# A nanobody against the helix and strand of a putative Se/S carrier domain

A surface that joins a helix to a strand poses a mixed chemical problem: a partner must cover nonpolar side chains while compensating charges and backbone groups for the water they lose. The putative Se/S carrier protein-like domain-containing protein from Erysipelotrichales presented such a surface to a nanobody. All structures and binding outcomes described here were computed, not measured.

Target sequence: MRVKQTWLIVSFSTTNDAMRFEANCPIEGRLIPLPTSLSSGCGLAWKSPLSLKMELLDYLSKESVVYEQVVELLL

Starting nanobody: EVQLVESGGGLVQPGGSLTLSCAASGSGFIINAMAWYRQAPGKKRELVAGIASSGSIKYMDSVKGRFTISRDNAKNSVYLQMNSLRAEDTAVYYCTAQVYLILTSVYRKYWGQGTLVTVSS

Folding the sequences together gives this model.
């Protein structure tokens, strides 16, 4: 039986933005295929545990971090 | 849609003061954090000061003790009081807001157009 969880999902306008994010992000997570429920500029998204929400949002507030949006998504 | 409008930039002598203001307008959003960034000619854009909805505040080292960030939640506004201004503070200052969009349940970051601060003797 698979147990779905709510995750933090970061989307990007371009694949380059997604790759740069993966290379630099200090927060636990990984790139995944963009979930089918989302529409974005590229087919990659970042997935982090929900427990890291405060840390991730703080990191994303930095000027040098380029992203499109963050959503909580049940996967 | 969210729009950020900065004001308060101008020409000032070294040692002078300015207050920058930024108001977020629109509907259907909650501000999670606001910040001021600056970019001088030929330099990378850098964080000056940030303030989160939690009340958490951050300053870059070179402005600490001279600049004060504050917010007015009722007006969706952030302010930067800049005292003891120096020539190196000359830059275009940008307001940013990380917001939660209620209808779509997502977080996004918005930028203002910038306001010029010139410190010159």
């Amino acid at each position: 039986m698979r147990v779905k969880q709510t995750w933090l999902i970061v989307s990007f306008s371009t694949t380059n933005d997604a790759m740069r994010f993966e290379a630099n992000c200090p927060i636990e997570g990984r790139l995944i295929p963009l979930p089918t429920s989302l529409s974005s500029g590229c087919g990659l998204a970042w997935k982090s545990p929900l427990s890291l929400k405060m840390e991730l949002l703080d990191y994303l507030s930095k000027e040098s971090v380029v992203y499109e949006q963050v959503v909580e998504l049940l996967l | 849609e969210v729009q950020l409008v900065e004001s308060g930039g101008g020409l000032v002598q070294p040692g002078g003061s300015l207050t920058l203001s930024c108001a977020a307008s629109g509907s259907g959003f909650i501000i999670n954090a606001m910040a001021w960034y600056r970019q001088a000619p030929g330099k990378k854009r850098e964080l000056v000061a940030g303030i989160a909805s939690s009340g958490s505040i951050k300053y870059m080292d070179s402005v600490k003790g001279r600049f004060t960030i504050s917010r007015d939640n009722a007006k969706n506004s952030v302010y930067l009081q800049m005292n003891s201004l120096r020539a190196e503070d000359t830059a275009v200052y940008y307001c940013t807001a990380q917001v939660y969009l209620i209808l779509t349940s997502v977080y996004r970051k918005y930028w203002g157009q910038g306001t010029l601060v010139t410190v010159s003797s």

Numbering ran sequentially along each chain, following no antibody scheme. Each mutant was made from, and compared with, the incumbent: the best design so far.

## Tyrosine 107 to aspartate

Tyr107, in the binder's CDR3 loop, lay against target Lys53, Leu57 and Val70, hydrogen-bonding to Lys53 and pairing backbones with Val70. Its replacement with aspartate was predicted to destabilize the complex severely. No reliable pose emerged, suggesting that a possible attraction to Lys53 could not repay the loss of the ring.

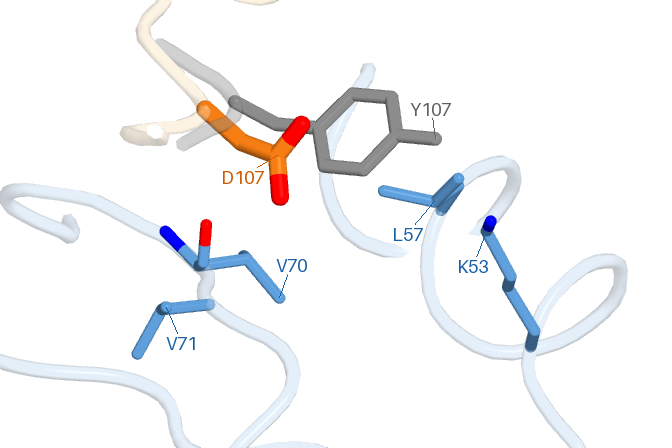
Tyrosine 107 (gray) to aspartate (orange), overlaid on the incumbent's pose, with target Lys53, Leu57, Val70 and Val71 (blue). Each close-up shows one of several predicted models, with close polar atoms joined by dashes; the discussion ignores those that don't recur across predictions.

## Asparagine 32 to proline, valine 106 to isoleucine, arginine 108 to glutamine, lysine 109 to asparagine

Asn32 in CDR1 grazed target Leu57. In CDR3, Val106 touched target Gln69 and Val71, Arg108 met Gln69, and Lys109 rested on Tyr67 while hydrogen-bonding to the Leu60 backbone. The calculation strongly disfavored this mutant. Its placement was uncertain, and no single replacement could be blamed.

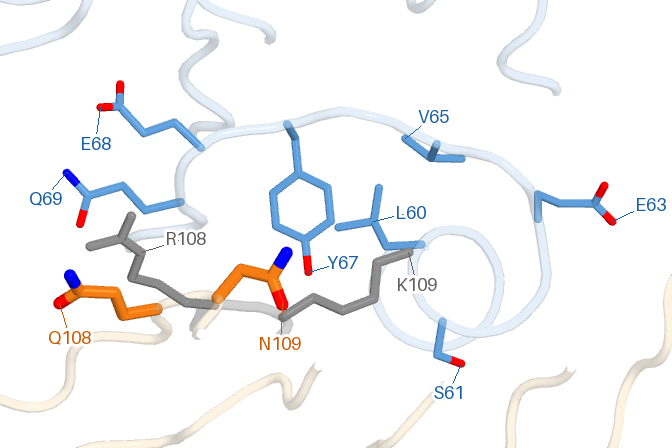
Lysine 109 to asparagine and arginine 108 to glutamine, with target Leu60, Tyr67 and Gln69.

## Asparagine 32 to leucine, valine 106 to isoleucine, tyrosine 107 to glycine, arginine 108 to serine

The original residues together touched target Lys53 and Leu57 on the helix and Gln69 through Val71 on the strand. This mutant was predicted to bind far worse and lacked a dependable pose. Glycine may have removed packing and loosened CDR3, although its effect was not isolated.

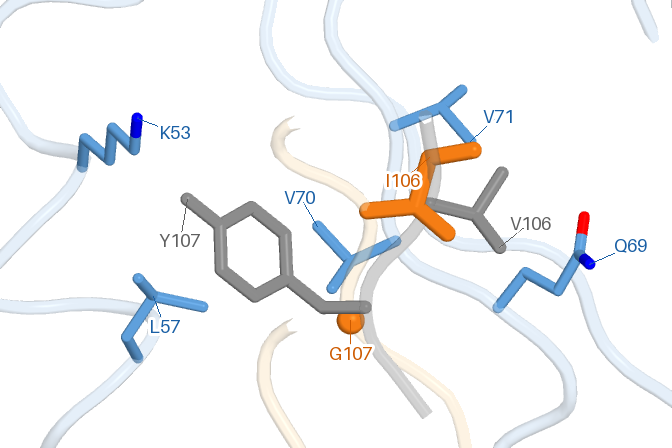
Tyrosine 107 to glycine and valine 106 to isoleucine, with target Lys53, Leu57, Val70 and Val71.

## Valine 106 to isoleucine

Binder Val106, beside target Gln69 and Val71, was lengthened by one carbon. By the model, the mutant was much less likely to bind. No trustworthy contacts remained to explain so large an effect from so small a change.

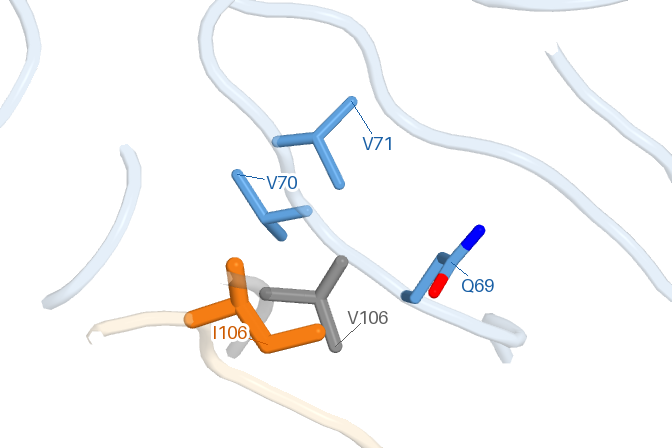
Valine 106 to isoleucine, with target Gln69, Val70 and Val71.

## Asparagine 32 to valine

Binder Asn32 only brushed target Leu57. Valine here was predicted to diminish binding sharply, leaving the pose unresolved. That faint contact did not explain the loss; asparagine may instead have supported the shape of CDR1.

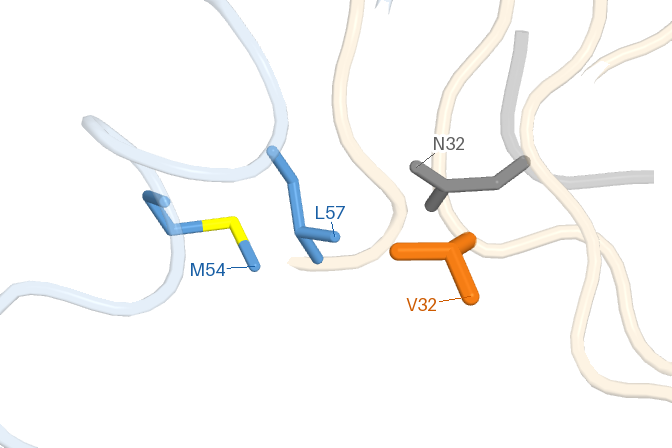
Asparagine 32 to valine, with target Met54 and Leu57.

## Tyrosine 107 to methionine

Methionine replaced the binder ring that covered target Lys53, Leu57 and Val70. The mutant was heavily disfavored by the calculation and could not be placed reliably. A flexible nonpolar chain apparently could not substitute for tyrosine's flat ring and hydroxyl.

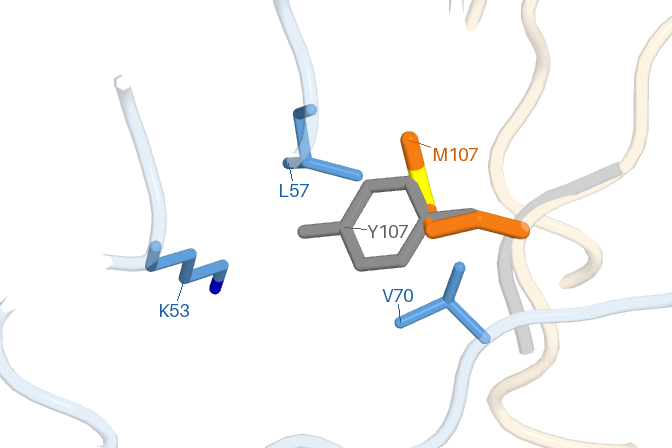
Tyrosine 107 to methionine, overlaid on the incumbent's pose, with target Lys53, Leu57 and Val70.

## Lysine 109 to alanine

Binder Lys109 lay along target Tyr67 and hydrogen-bonded to the Leu60 backbone. Shortening it to alanine was predicted to boost binding greatly, and this mutant became the incumbent.

The pose shifted, and Ala109 formed a backbone-to-backbone hydrogen bond with target Glu68. Binder Ala33 now met target Ser61, framework Tyr37 reached Val66, and framework Arg45 formed a salt bridge with Asp17. In exchange, Tyr37 released target Glu63, and binder Gln98 lost its hydrogen bond to the Leu57 backbone. Removing the long side chain probably let CDR3 settle against the strand.

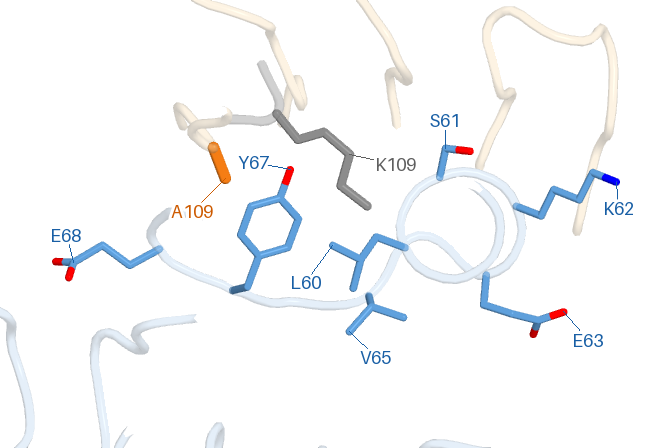
Lysine 109 to alanine, with target Leu60, Tyr67 and Glu68.

## Glutamine 98 to valine, valine 106 to tryptophan, tyrosine 107 to tryptophan, alanine 109 to valine

In the new incumbent, CDR3 Gln98 touched target Tyr67 and hydrogen-bonded to the Leu60 and Val65 backbones. Val106, Tyr107 and Ala109 lined the target strand from Glu68 to Val71. These replacements were predicted to destabilize the complex greatly. No credible pose resulted, perhaps because hydrogen bonds were lost as bulk was added.

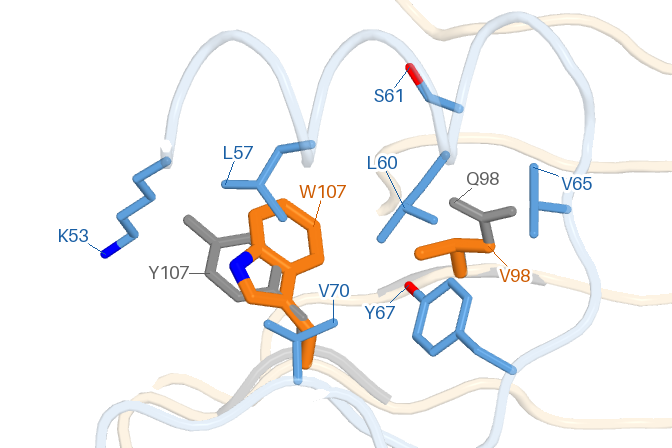
Tyrosine 107 to tryptophan and glutamine 98 to valine, overlaid on the incumbent's pose, with target Leu57, Leu60, Val65 and Val70.

## Alanine 52 to valine, tyrosine 107 to arginine, arginine 108 to glutamate, alanine 109 to proline

Ala52 in CDR2 touched target Ser61, while binder Tyr107, Arg108 and Ala109 engaged Val70, Gln69 and Glu68, respectively. Predicted binding was far worse, and the orientation was uncertain. Among several possible causes, proline lacked the amide hydrogen that backbone pairing might have required.

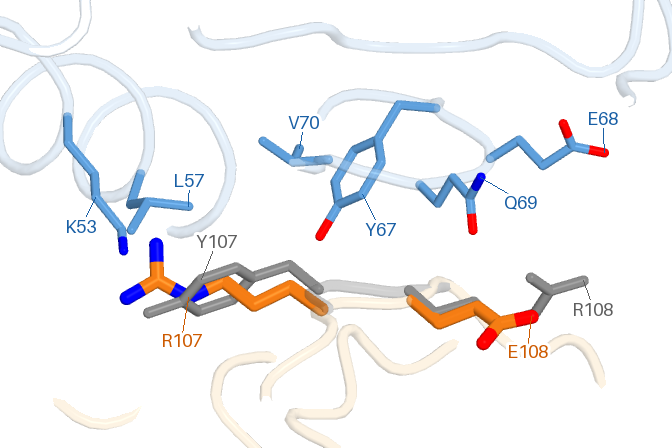
Tyrosine 107 to arginine and arginine 108 to glutamate, overlaid on the incumbent's pose, with target Lys53, Leu57, Gln69 and Val70.

## Alanine 33 to glutamate, alanine 52 to serine, serine 54 to aspartate, alanine 109 to arginine

Binder Ala33 and Ala52 rested against target Ser61, Ser54 skimmed Lys62, and Ala109 paired with Glu68. The mutant was predicted to bind worse.

Glu33 kept the Ser61 contact and hydrogen-bonded to target Ser64, and Asp54 formed a salt bridge with Lys62, but Ser52 made only glancing contact. Arg109 retained the Glu68 pairing, touched target Ser64, Val65 and Tyr67, and hydrogen-bonded to the Val65 backbone. Binder Gln98 traded its backbone bonds to Leu60 and Val65 for helix packing and a hydrogen bond to Tyr67, while Tyr107 lost its packing against Val70. Arginine may have competed with Gln98, and the new contacts apparently did not repay those disturbed.

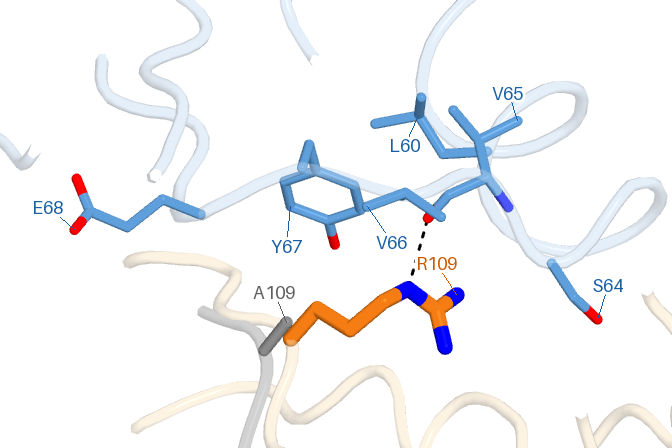
Alanine 109 to arginine, with target Ser64, Val65, Tyr67 and Glu68.

## Glycine 50 to lysine, tyrosine 107 to leucine, arginine 108 to leucine, alanine 109 to valine

Gly50 in CDR2 just reached target Ser64, and binder residues 107 to 109 followed the strand. The calculation strongly disfavored the combination and gave no clear pose. Crowding by lysine and loss of the aromatic ring were both plausible causes.

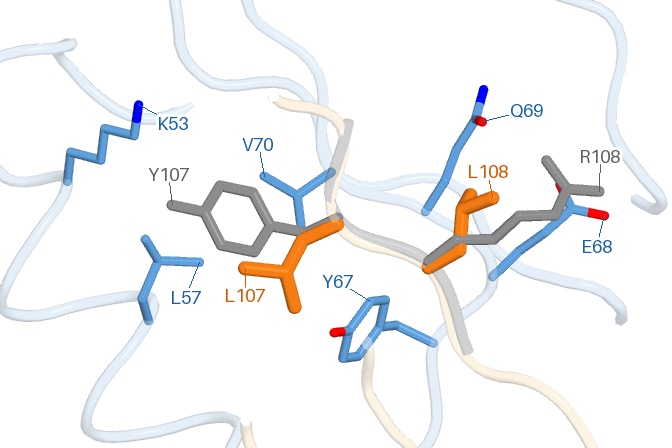
Tyrosine 107 and arginine 108 each to leucine, overlaid on the incumbent's pose, with target Leu57, Gln69 and Val70.

## Lysine 58 to tyrosine, glutamine 98 to tyrosine, arginine 108 to valine, alanine 109 to asparagine

Lys58 in CDR2 formed a salt bridge with target Glu63, Gln98 held the Leu60 and Val65 backbones, and Arg108 and Ala109 met Gln69 and Glu68. The model found this mutant far less likely to bind. New contacts could not be assigned, but losing the charge pair and the glutamine amide probably contributed.

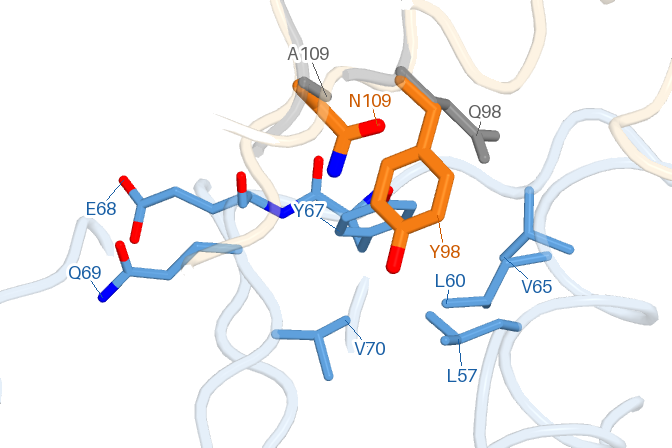
Glutamine 98 to tyrosine and alanine 109 to asparagine, overlaid on the incumbent's pose, with target Leu60, Val65, Tyr67 and Glu68.

## Serine 56 to proline, tyrosine 107 to glycine, arginine 108 to leucine, alanine 109 to tyrosine

Ser56 in CDR2 leaned on target Lys62, while binder residues 107 to 109 ran alongside Glu68 through Val70. The replacements were predicted to diminish binding drastically, with no settled pose. They may have removed bulk where it was useful and added it where space was short.

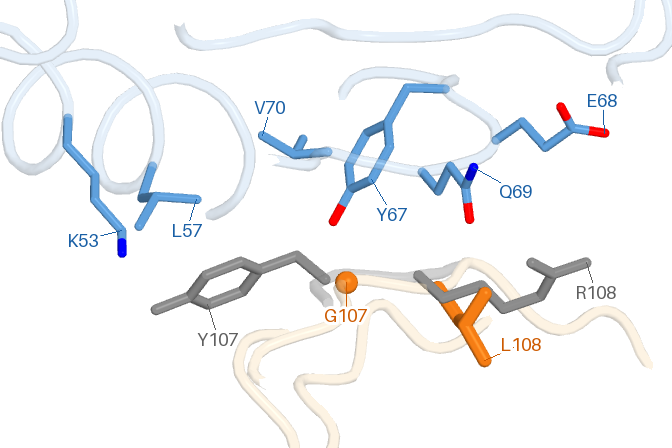
Tyrosine 107 to glycine and arginine 108 to leucine, overlaid on the incumbent's pose, with target Leu57, Gln69 and Val70.

## Glutamine 98 to asparagine

This replacement shortened the binder side chain that bridged the target Leu60 and Val65 backbones beside Tyr67. It was predicted to destabilize the complex severely. The pose became indeterminate, plausibly because the amide could no longer reach its partners.

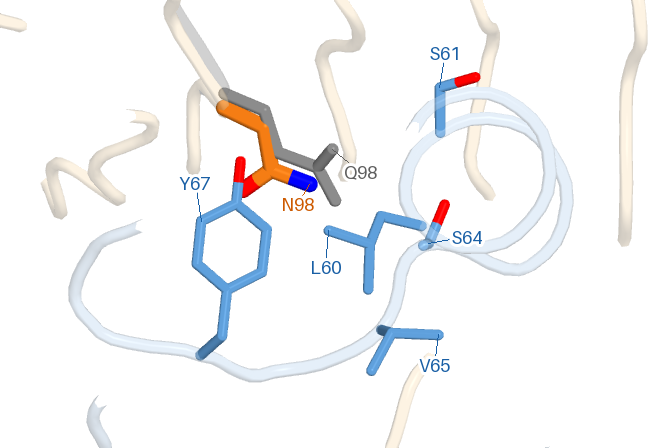
Glutamine 98 to asparagine, overlaid on the incumbent's pose, with target Leu60, Val65 and Tyr67.

## Tyrosine 107 to glutamate

Binder Tyr107 still covered target Lys53, Leu57 and Val70. With glutamate there, the mutant was predicted to bind much worse and had no reliable placement. Like aspartate, this carboxylate probably suited the largely nonpolar patch poorly.

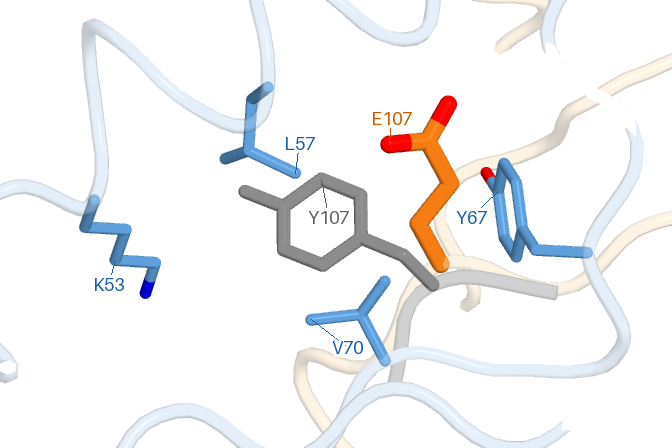
Tyrosine 107 to glutamate, overlaid on the incumbent's pose, with target Lys53, Leu57 and Val70.

## Serine 54 to aspartate, isoleucine 102 to proline, serine 105 to asparagine, valine 106 to isoleucine

Binder Ser54 grazed target Lys62, and Val106 touched Gln69 and Val71; Ile102 and Ser105 in CDR3 made no persistent target contact. The calculation favored this mutant, which became the incumbent.

Asp54 formed a salt bridge with target Lys62 despite the like charge of target Asp58 nearby, and binder Ala52 also gained contact with Lys62. Pro102 still had no lasting partner, Asn105 brushed target Lys53, Val70 and Glu72, and Ile106 rested on Val71. The salt bridge or a stiffer loop may have helped, but neither was isolated. Isoleucine 106 had been strongly disfavored alone in the starting design, so its effect apparently depended on its surroundings.

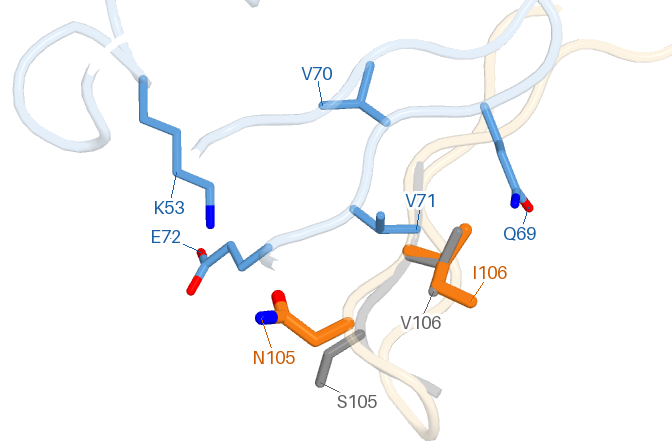
Valine 106 to isoleucine and serine 105 to asparagine, with target Lys53, Val70, Val71 and Glu72.

## The resulting design

The best design carried Asp54, Pro102, Asn105, Ile106 and Ala109, and was predicted to bind far better than the starting nanobody, with a confidently modelled interface.

Final sequence: EVQLVESGGGLVQPGGSLTLSCAASGSGFIINAMAWYRQAPGKKRELVAGIASDGSIKYMDSVKGRFTISRDNAKNSVYLQMNSLRAEDTAVYYCTAQVYLPLTNIYRAYWGQGTLVTVSS

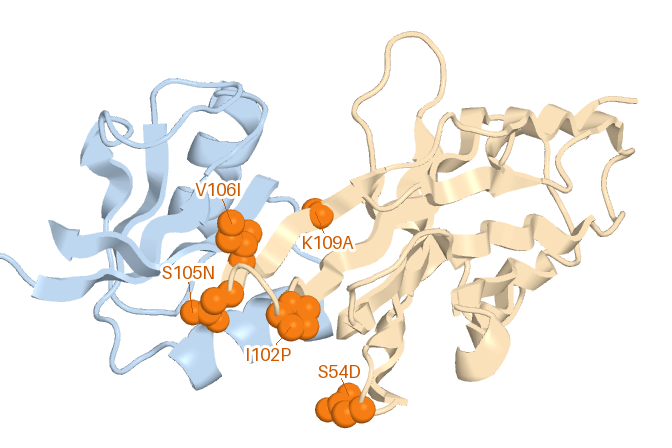
The final complex, with the target pale blue, the binder pale orange and side chains differing from the start as orange spheres.

## What the target asked of a binder

The predictions favored a CDR3 whose backbone paired with target Glu68 and Val70. Alanine at binder position 109 gave the only gain traceable to one replacement. Tyrosine was preferred at 107, over target Lys53, Leu57 and Val70, as was the reach of glutamine at 98, toward the Leu60 and Val65 backbones. A branched nonpolar residue at 106 and arginine at 108 completed the strand contact.

Around this core, the favored design kept small residues at 33 and 52 against target Ser61 and laid framework Tyr37 and Trp111 against Val66. Binder Arg45, Asp54 and Lys58 complemented target Asp17, Lys62 and Glu63, although none of these supporting contacts was tested alone.

The predictions argued against acids or methionine at 107, a shorter amide at 98, lysine at 109 and, in the starting design, valine at 32. Added contacts were not favored when they came at the expense of those made by Gln98 and Tyr107.